Nanobody variants against an archaeal RNase P protein

Target, archaeal RNase P component 2: MASKIKKLRLRPSARDRRRYFLVRARNEDVEKAILNYVGILGFARSAYMKVNLDAGDFKLEIGNGYIIGSCLVGSLDEVRAGLALVGIRVERVSGTLRGLKEKK

Starting nanobody: EVKLVESGGGLVQPGGSLRLSCAASGRTFSSLVMGWYRQTPGKQRDLVAGITPHGVTLYGDSVKGRFTISRDNTKNTVYLQMNSLKPEDTAVYYCAALSIGLSSGRSLEYWGQGTQVTVSS

This is the structural model for those sequences.
Amino acid sequence: MASKIKKLRLRPSARDRRRYFLVRARNEDVEKAILNYVGILGFARSAYMKVNLDAGDFKLEIGNGYIIGSCLVGSLDEVRAGLALVGIRVERVSGTLRGLKEKK
Amino acid sequence: EVKLVESGGGLVQPGGSLRLSCAASGRTFSSLVMGWYRQTPGKQRDLVAGITPHGVTLYGDSVKGRFTISRDNTKNTVYLQMNSLKPEDTAVYYCAALSIGLSSGRSLEYWGQGTQVTVSS
């Protein structure tokens, strides 16, 4: 097993209870801000990941200098707080990648 | 499963240097958050340094500027370069790998057996 999970699940669909968000920053700076705020254990717990934009329909239209980050919903507030401390504003948040693209 | 094996510890004089290595076995090394912790008898393990899969680092205050964590994903190895060693750095040093349990959202921690570093004249 790739991970050792003994604890009860929070809810049936928690596997992909992620939030996706737009930020204008390099991924290195995003990771550093989160890491500095929550520590190495908190970073791992957040499951932070930069979304790979070469995956088909998602590669468009987020603008120069933007990336899409994602984390588990339970960590979103502390991720946003860590980013805010260094001036990185989260511009949109959605439970799906499609929801980020659906701007006027 | 991840197995971690530390090496490179030993006895060194104050002001000296050591390089610790941690060899990891497992196909997912490149996705793991890696770290070094240290422990003296009777105390909790303290974070020394951590590194994300993309190479972003974090250091404990007492080692900033003296220690450097790095990783080589082609060798499944994480390193700790320790310079300007002080007697206060004497401890057992542990390599750690951290991942996330997808269904629970909780971190999973894998630890090595530790390697002794002793800084003494």

The site was a mostly helical surface of the target, where a hydrophobic patch (Leu35, Ile40, Leu41, Phe43, Ala44) was bordered by charged Glu28, Glu31, Lys32 and Arg45. The nanobody's CDR2 lay around target Glu31, while its CDR1 Val33, framework Leu47 and CDR3 Leu98 and Ile100 covered the patch. All structures and binding outcomes here were computed rather than measured. Residues are numbered sequentially along each chain, not by an antibody scheme.

1. Following mutation of valine 33 to tryptophan, glycine 101 to tyrosine and leucine 102 to phenylalanine, predicted binding was weaker than at the start. Binder Val33 had rested against target Ile40, Phe43 and Ala44, while the two CDR3 residues had no lasting contacts. The variant found no reliable placement. Tryptophan may have been too large for the patch, though its effect was not isolated.

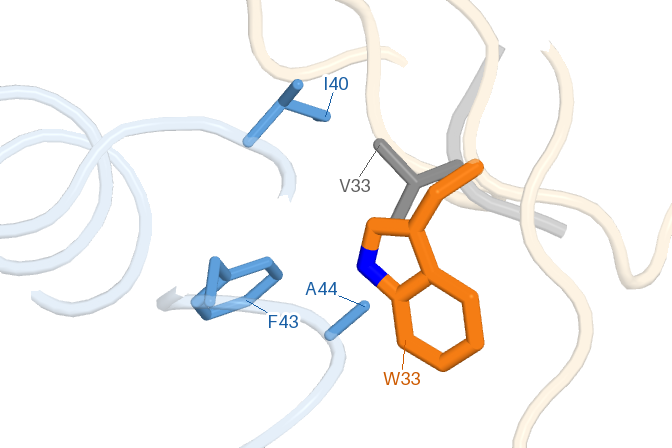
Valine 33 to tryptophan beside target Ile40, Phe43 and Ala44, with the old side chain gray, the new one orange and target residues blue. Here and below, any dashes link polar atoms that lie close in one sampled model; only those that persist from model to model count as bonds in the text.

2. The design changing glycine 35 to glutamine and threonine 52 to tyrosine was expected to bind more weakly than the start. In CDR2, Thr52 had hydrogen-bonded to target Glu31 and touched Phe43; in CDR1, Gly35 had grazed target Ile40. No dependable binding mode emerged, and either larger side chain could have crowded the interface.

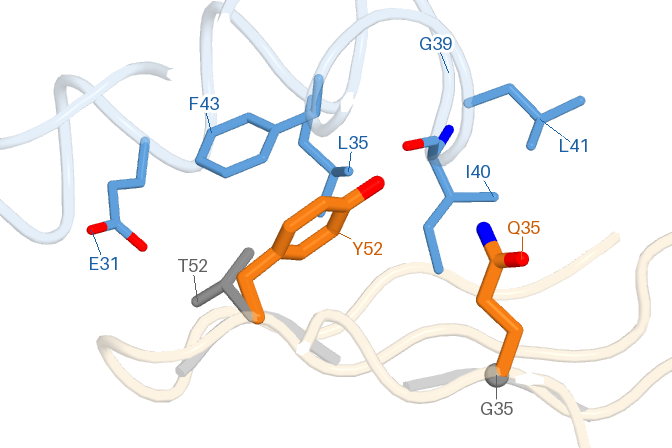
Threonine 52 to tyrosine and glycine 35 to glutamine, overlaid on the earlier pose near target Glu31, Ile40 and Phe43.

3. Valine 56 to threonine was tried, and modelled binding rose. In CDR2, valine had lain against target Glu28, Glu31 and Lys32. Threonine kept the latter two contacts, exchanged Glu28 for Leu35 and added a hydrogen bond to Glu31. A hydroxyl on a similarly shaped side chain probably suited this charged edge better than a methyl. This became the best design so far.

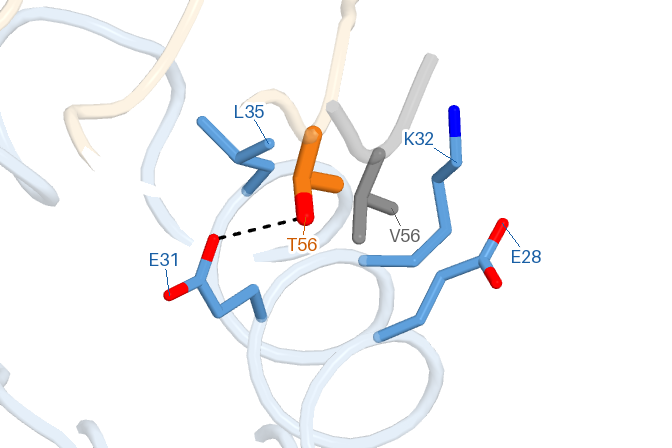
Valine 56 to threonine among target Glu28, Glu31, Lys32 and Leu35.

4. Glycine 50 to asparagine with histidine 54 to tyrosine was predicted to reduce affinity sharply relative to the best design so far. Both lie in CDR2, where His54 had hydrogen-bonded to target Glu31 and Gly50 had brushed target Ile40. The variant's placement was uncertain, so crowding at 50 and loss of the histidine bond both remained possible causes.

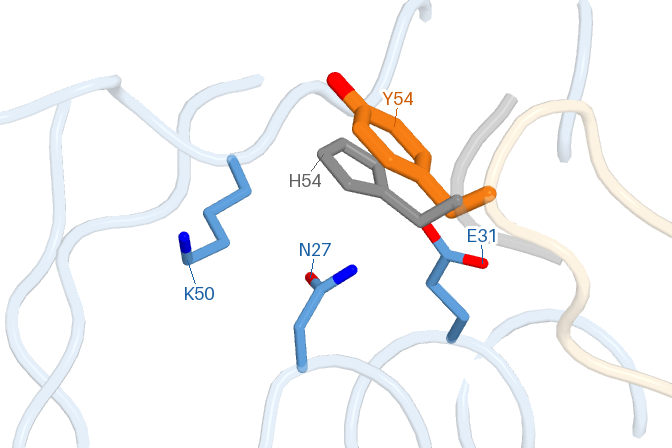
Histidine 54 to tyrosine near target Asn27, Glu31 and Lys50.

5. For the binder carrying serine 107 to glutamine, computed association was on par with the best design so far. This CDR3 residue went from skimming target Leu10 and Arg45 to skimming Leu41 and Arg45. The longer polar side chain found no firm partner and was not kept.

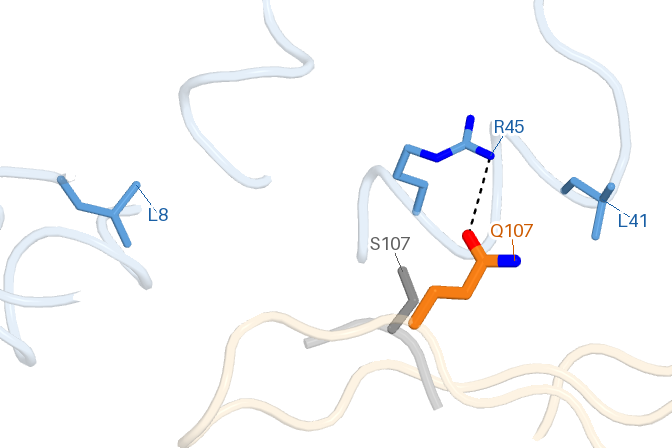
Serine 107 to glutamine near target Leu8, Leu41 and Arg45.

6. With threonine 52 to tyrosine, arginine 106 to tyrosine and glutamate 109 to aspartate in place, the binder was predicted to fall far short of the best design so far. Thr52 had bonded to target Glu31 and nestled against Leu35 and Phe43, whereas the CDR3 pair had only grazed target Leu10 and Leu41. No convincing complex formed. Position 52 had the most to lose, making it the leading suspect.

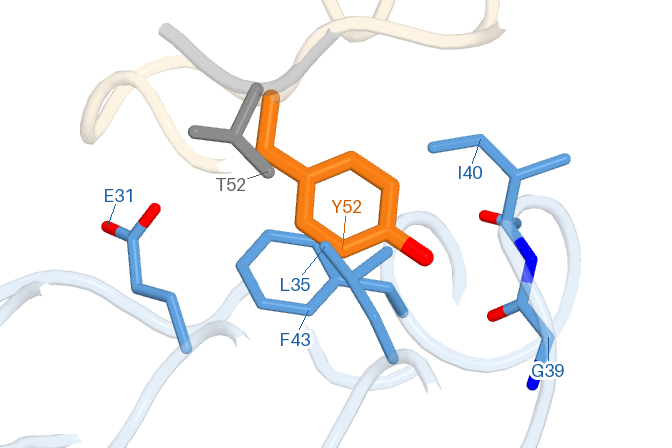
Threonine 52 to tyrosine, overlaid on the earlier pose near target Glu31, Leu35 and Phe43.

7. Following threonine 52 to methionine, serine 103 to arginine and serine 104 to glycine, the modelled complex showed greatly impaired binding. Its geometry was unresolved. Neither CDR3 serine had held a steady contact, while methionine could not replace the threonine hydroxyl's bond to target Glu31, a plausible part of the loss.

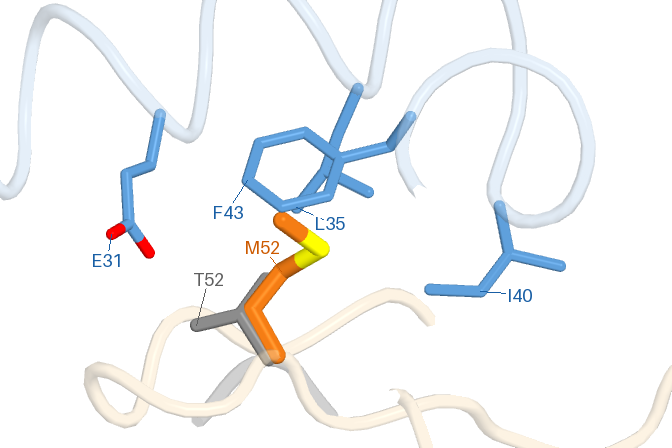
Threonine 52 to methionine, overlaid on the earlier pose beside target Glu31, Leu35, Ile40 and Phe43.

8. The design combining threonine 52 to glycine, glycine 105 to aspartate and glutamate 109 to valine was expected to bind far more weakly than the best design so far. It had no trustworthy placement. The CDR3 residues had only brushed target Leu10 and Leu41, but glycine removed the side chain that met Glu31, Leu35 and Phe43. Excess bulk was thus probably not the only hazard at 52.

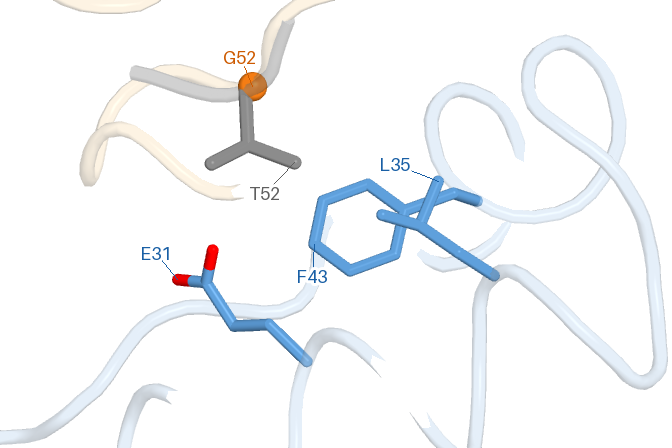
Threonine 52 to glycine, overlaid on the earlier pose beside target Glu31, Leu35 and Phe43.

9. Isoleucine 51 to phenylalanine, threonine 52 to arginine and serine 104 to aspartate were tried together, and predicted binding dropped steeply. Binder Ile51 had lightly touched target Ile40, and Ser104 had no regular partner. Arginine could in principle pair with target Glu31, but no reliable arrangement appeared; it may have been too long for threonine's space.

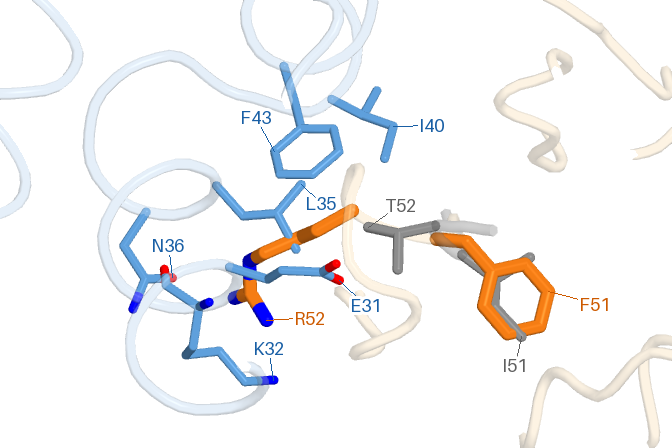
Threonine 52 to arginine and isoleucine 51 to phenylalanine, overlaid on the earlier pose near target Glu31, Leu35 and Ile40.

10. Isoleucine 51 to threonine with threonine 52 to valine was predicted to reduce affinity. Val52 still met target Leu35 and Phe43 but lost Glu31, and Thr51 held no steady contact. Elsewhere, binder Tyr37, Leu58 and Ile100 gained target Ile40, Asn36 and Ala47 respectively, while binder Val33 lost Phe43. Since valine closely mimics threonine's shape, the result suggested that the hydroxyl mattered, although position 51 may have contributed.

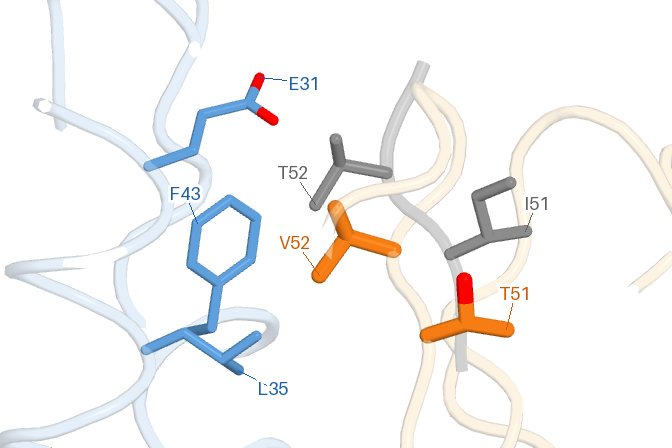
Threonine 52 to valine and isoleucine 51 to threonine near target Glu31, Leu35 and Phe43.

11. For the binder carrying arginine 106 to tyrosine, modelled association was level with the best design so far. A faint contact with target Leu10 gave way to packing and a hydrogen bond with Arg9. Binder Glu1, Leu4 and Ser107 also engaged target Ile5, Ser3 and Leu8. These additions did not explain the flat outcome, and the mutation was dropped. Its neutrality pointed to the other mutations in design 6 as the source of that loss.

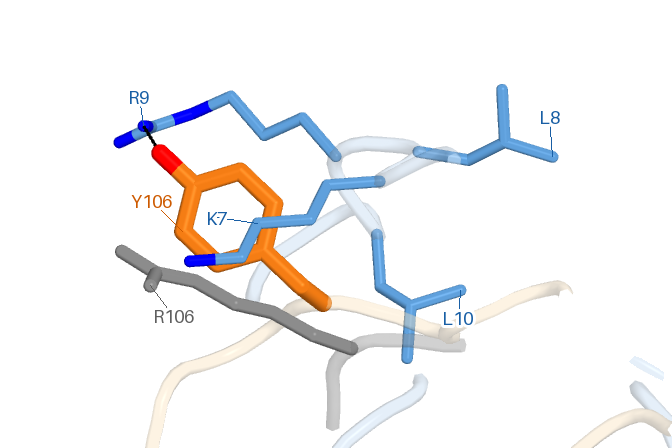
Arginine 106 to tyrosine alongside target Lys7, Leu8, Arg9 and Leu10.

12. With serine 103 to asparagine in place, the binder appeared in the model to match the best design so far. Serine had no lasting partner, and asparagine only just reached Asp16 in a target loop, apparently too lightly to matter. Serine was retained.

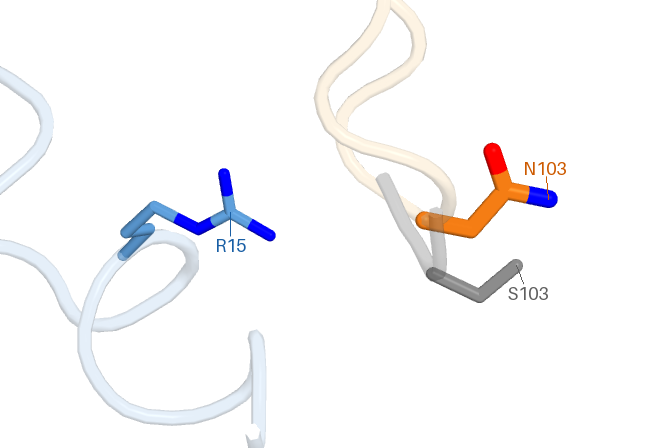
Serine 103 to asparagine near target Arg15.

13. Following threonine 56 to arginine, leucine 58 to asparagine and leucine 98 to histidine, predicted binding was severely impaired. Binder Thr56 had bonded to target Glu31, Leu58 had rested on target Gly39, and Leu98 had covered target Ile40 and Leu41. The variant could not be placed reliably. Removing a useful hydroxyl and making two hydrophobic contacts polar could each have hurt.

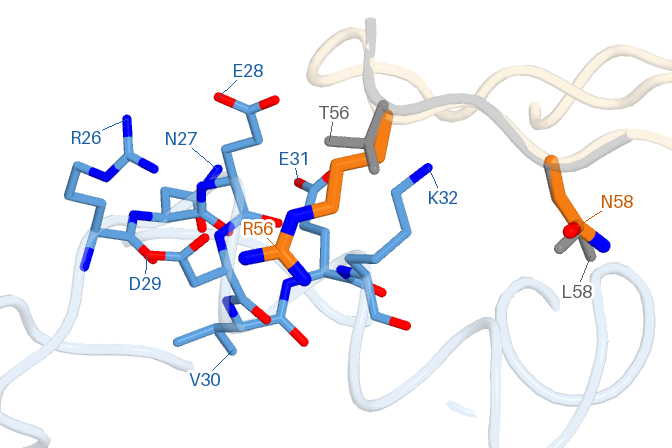
Threonine 56 to arginine and leucine 58 to asparagine, overlaid on the earlier pose near target Glu28, Glu31 and Lys32.

14. The design pairing threonine 52 to tyrosine with serine 107 to leucine was expected to bind much more weakly than the best design so far. Binder Ser107 had only skimmed target Leu10 and Arg45. Like the earlier Tyr52 designs, this one lacked a clear binding mode, consistent with a ring fitting poorly among target Glu31, Leu35 and Phe43.

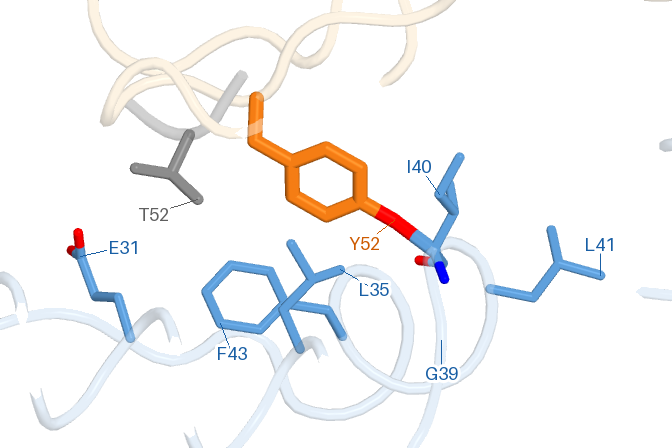
Threonine 52 to tyrosine near target Glu31, Leu35, Ile40 and Phe43.

15. Histidine 54 to arginine, isoleucine 100 to leucine and serine 107 to valine were tried, and computed binding rose. Unlike serine, Val107 sat firmly against target Leu41, Ala44 and Arg45, and framework Tyr37 gained target Ile40. However, Arg54 traded the bond to target Glu31 for a position near the like-charged Lys50. Leu100 only brushed target Ala44, Arg45, Ala47 and Leu72, where isoleucine had pressed on Arg45. The new hydrophobic packing plausibly outweighed these costs, though no mutation was isolated. All three were carried forward.

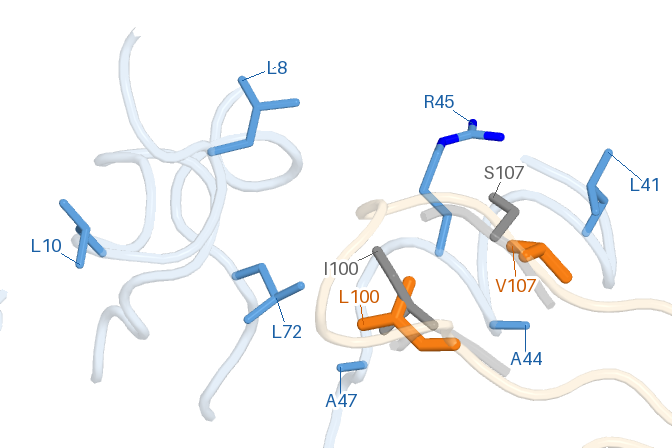
Isoleucine 100 to leucine and serine 107 to valine near target Leu41, Ala44, Arg45 and Leu72.

16. Threonine 52 to leucine with leucine 100 to phenylalanine was predicted to reduce affinity greatly against the new best design. Leu52 still touched target Glu31, Leu35 and Phe43, but without the hydrogen bond. Phe100 settled against target Leu10, Ala47 and Leu72, and the nanobody shifted on the target. Nonpolar contact seemingly could not substitute for the polar anchor.

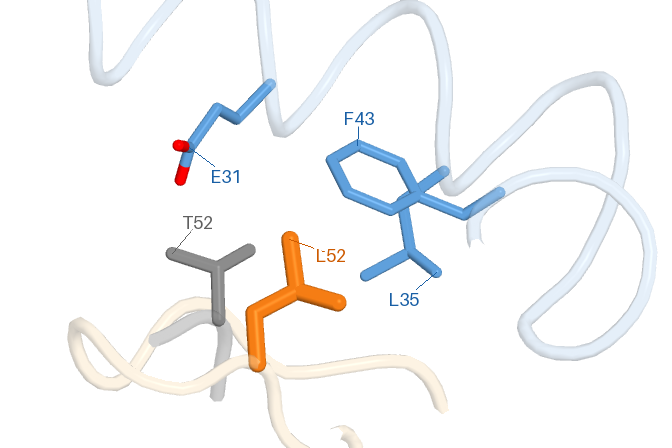
Threonine 52 to leucine among target Glu31, Leu35 and Phe43.

17. For the binder carrying leucine 100 to phenylalanine and serine 103 to alanine, predicted association was on par with the best design so far. Phe100 made firmer contact with target Arg45 and Leu72, but binder Leu58 lost target Leu35, and position 103 remained unengaged. Neither mutation was kept. Tolerance of Phe100 here implicated Leu52 in the preceding loss.

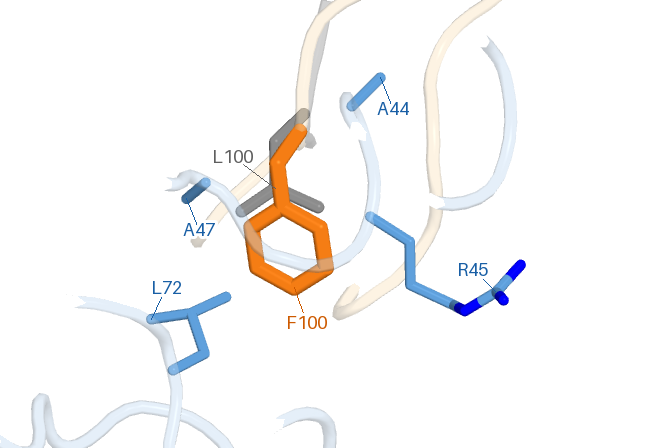
Leucine 100 to phenylalanine near target Ala44, Arg45, Ala47 and Leu72.

18. With serine 103 to glycine and glutamate 109 to lysine in place, the binder was predicted to outbind the best design so far. Previously unengaged, position 103 now hydrogen-bonded through its backbone to target Asp16, perhaps because glycine let CDR3 bend closer. Lys109 only grazed target Leu41, as glutamate had, but the charge reversal may also have contributed. Both mutations were kept.

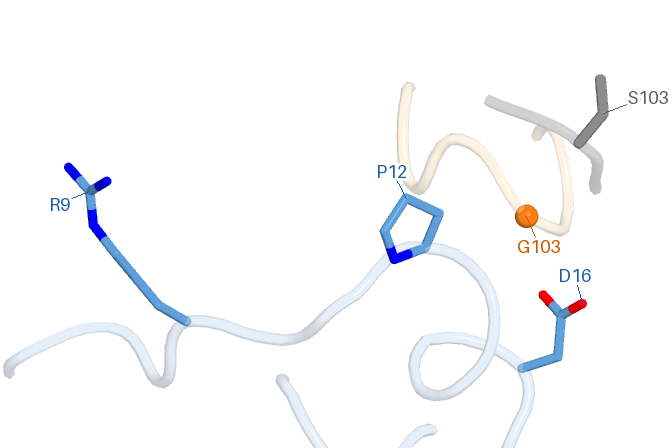
Serine 103 to glycine near target Arg9, Pro12 and Asp16.

Design 18 was the best overall, with a well-defined modelled interface and far better predicted binding than the start. It carried Arg54, Thr56, Leu100, Gly103, Val107 and Lys109.

Final nanobody: EVKLVESGGGLVQPGGSLRLSCAASGRTFSSLVMGWYRQTPGKQRDLVAGITPRGTTLYGDSVKGRFTISRDNTKNTVYLQMNSLKPEDTAVYYCAALSLGLGSGRVLKYWGQGTQVTVSS

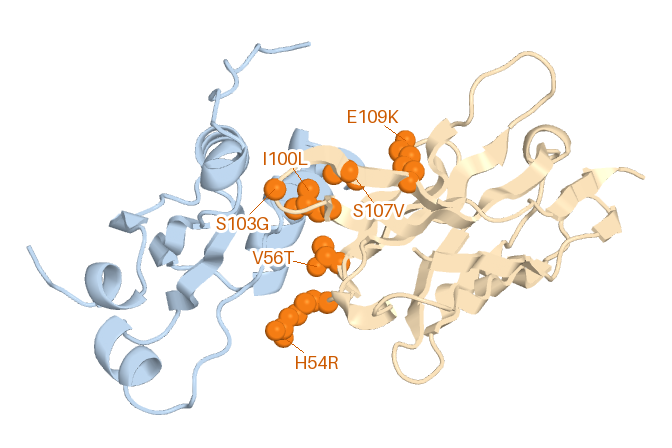
The final complex, with the target pale blue, the binder pale orange and side chains that differ from the start as orange spheres.

The predictions favored small hydroxyl-bearing side chains at binder positions 52 and 56, both hydrogen-bonding to target Glu31, beside a backbone bond from binder Thr57 to target Lys32. They favored hydrophobic cover of the target patch from Leu35 to Ala44, supplied by binder Val33, Tyr37, Leu47, Leu58, Leu98 and Val107. In CDR3, the backbones of Gly103 and Ser104 added bonds to target Asp16 and Arg15.

The clearest thing to avoid was replacing Thr52: every design that did so had weaker predicted binding, although each carried other mutations. Designs with added bulk at binder positions 33, 35 or 50, or polar residues at 58 and 98, were also disfavored, with the same caveat. Aromatic rings at 100 and 106 were tolerated, but their extra contacts brought no predicted gain.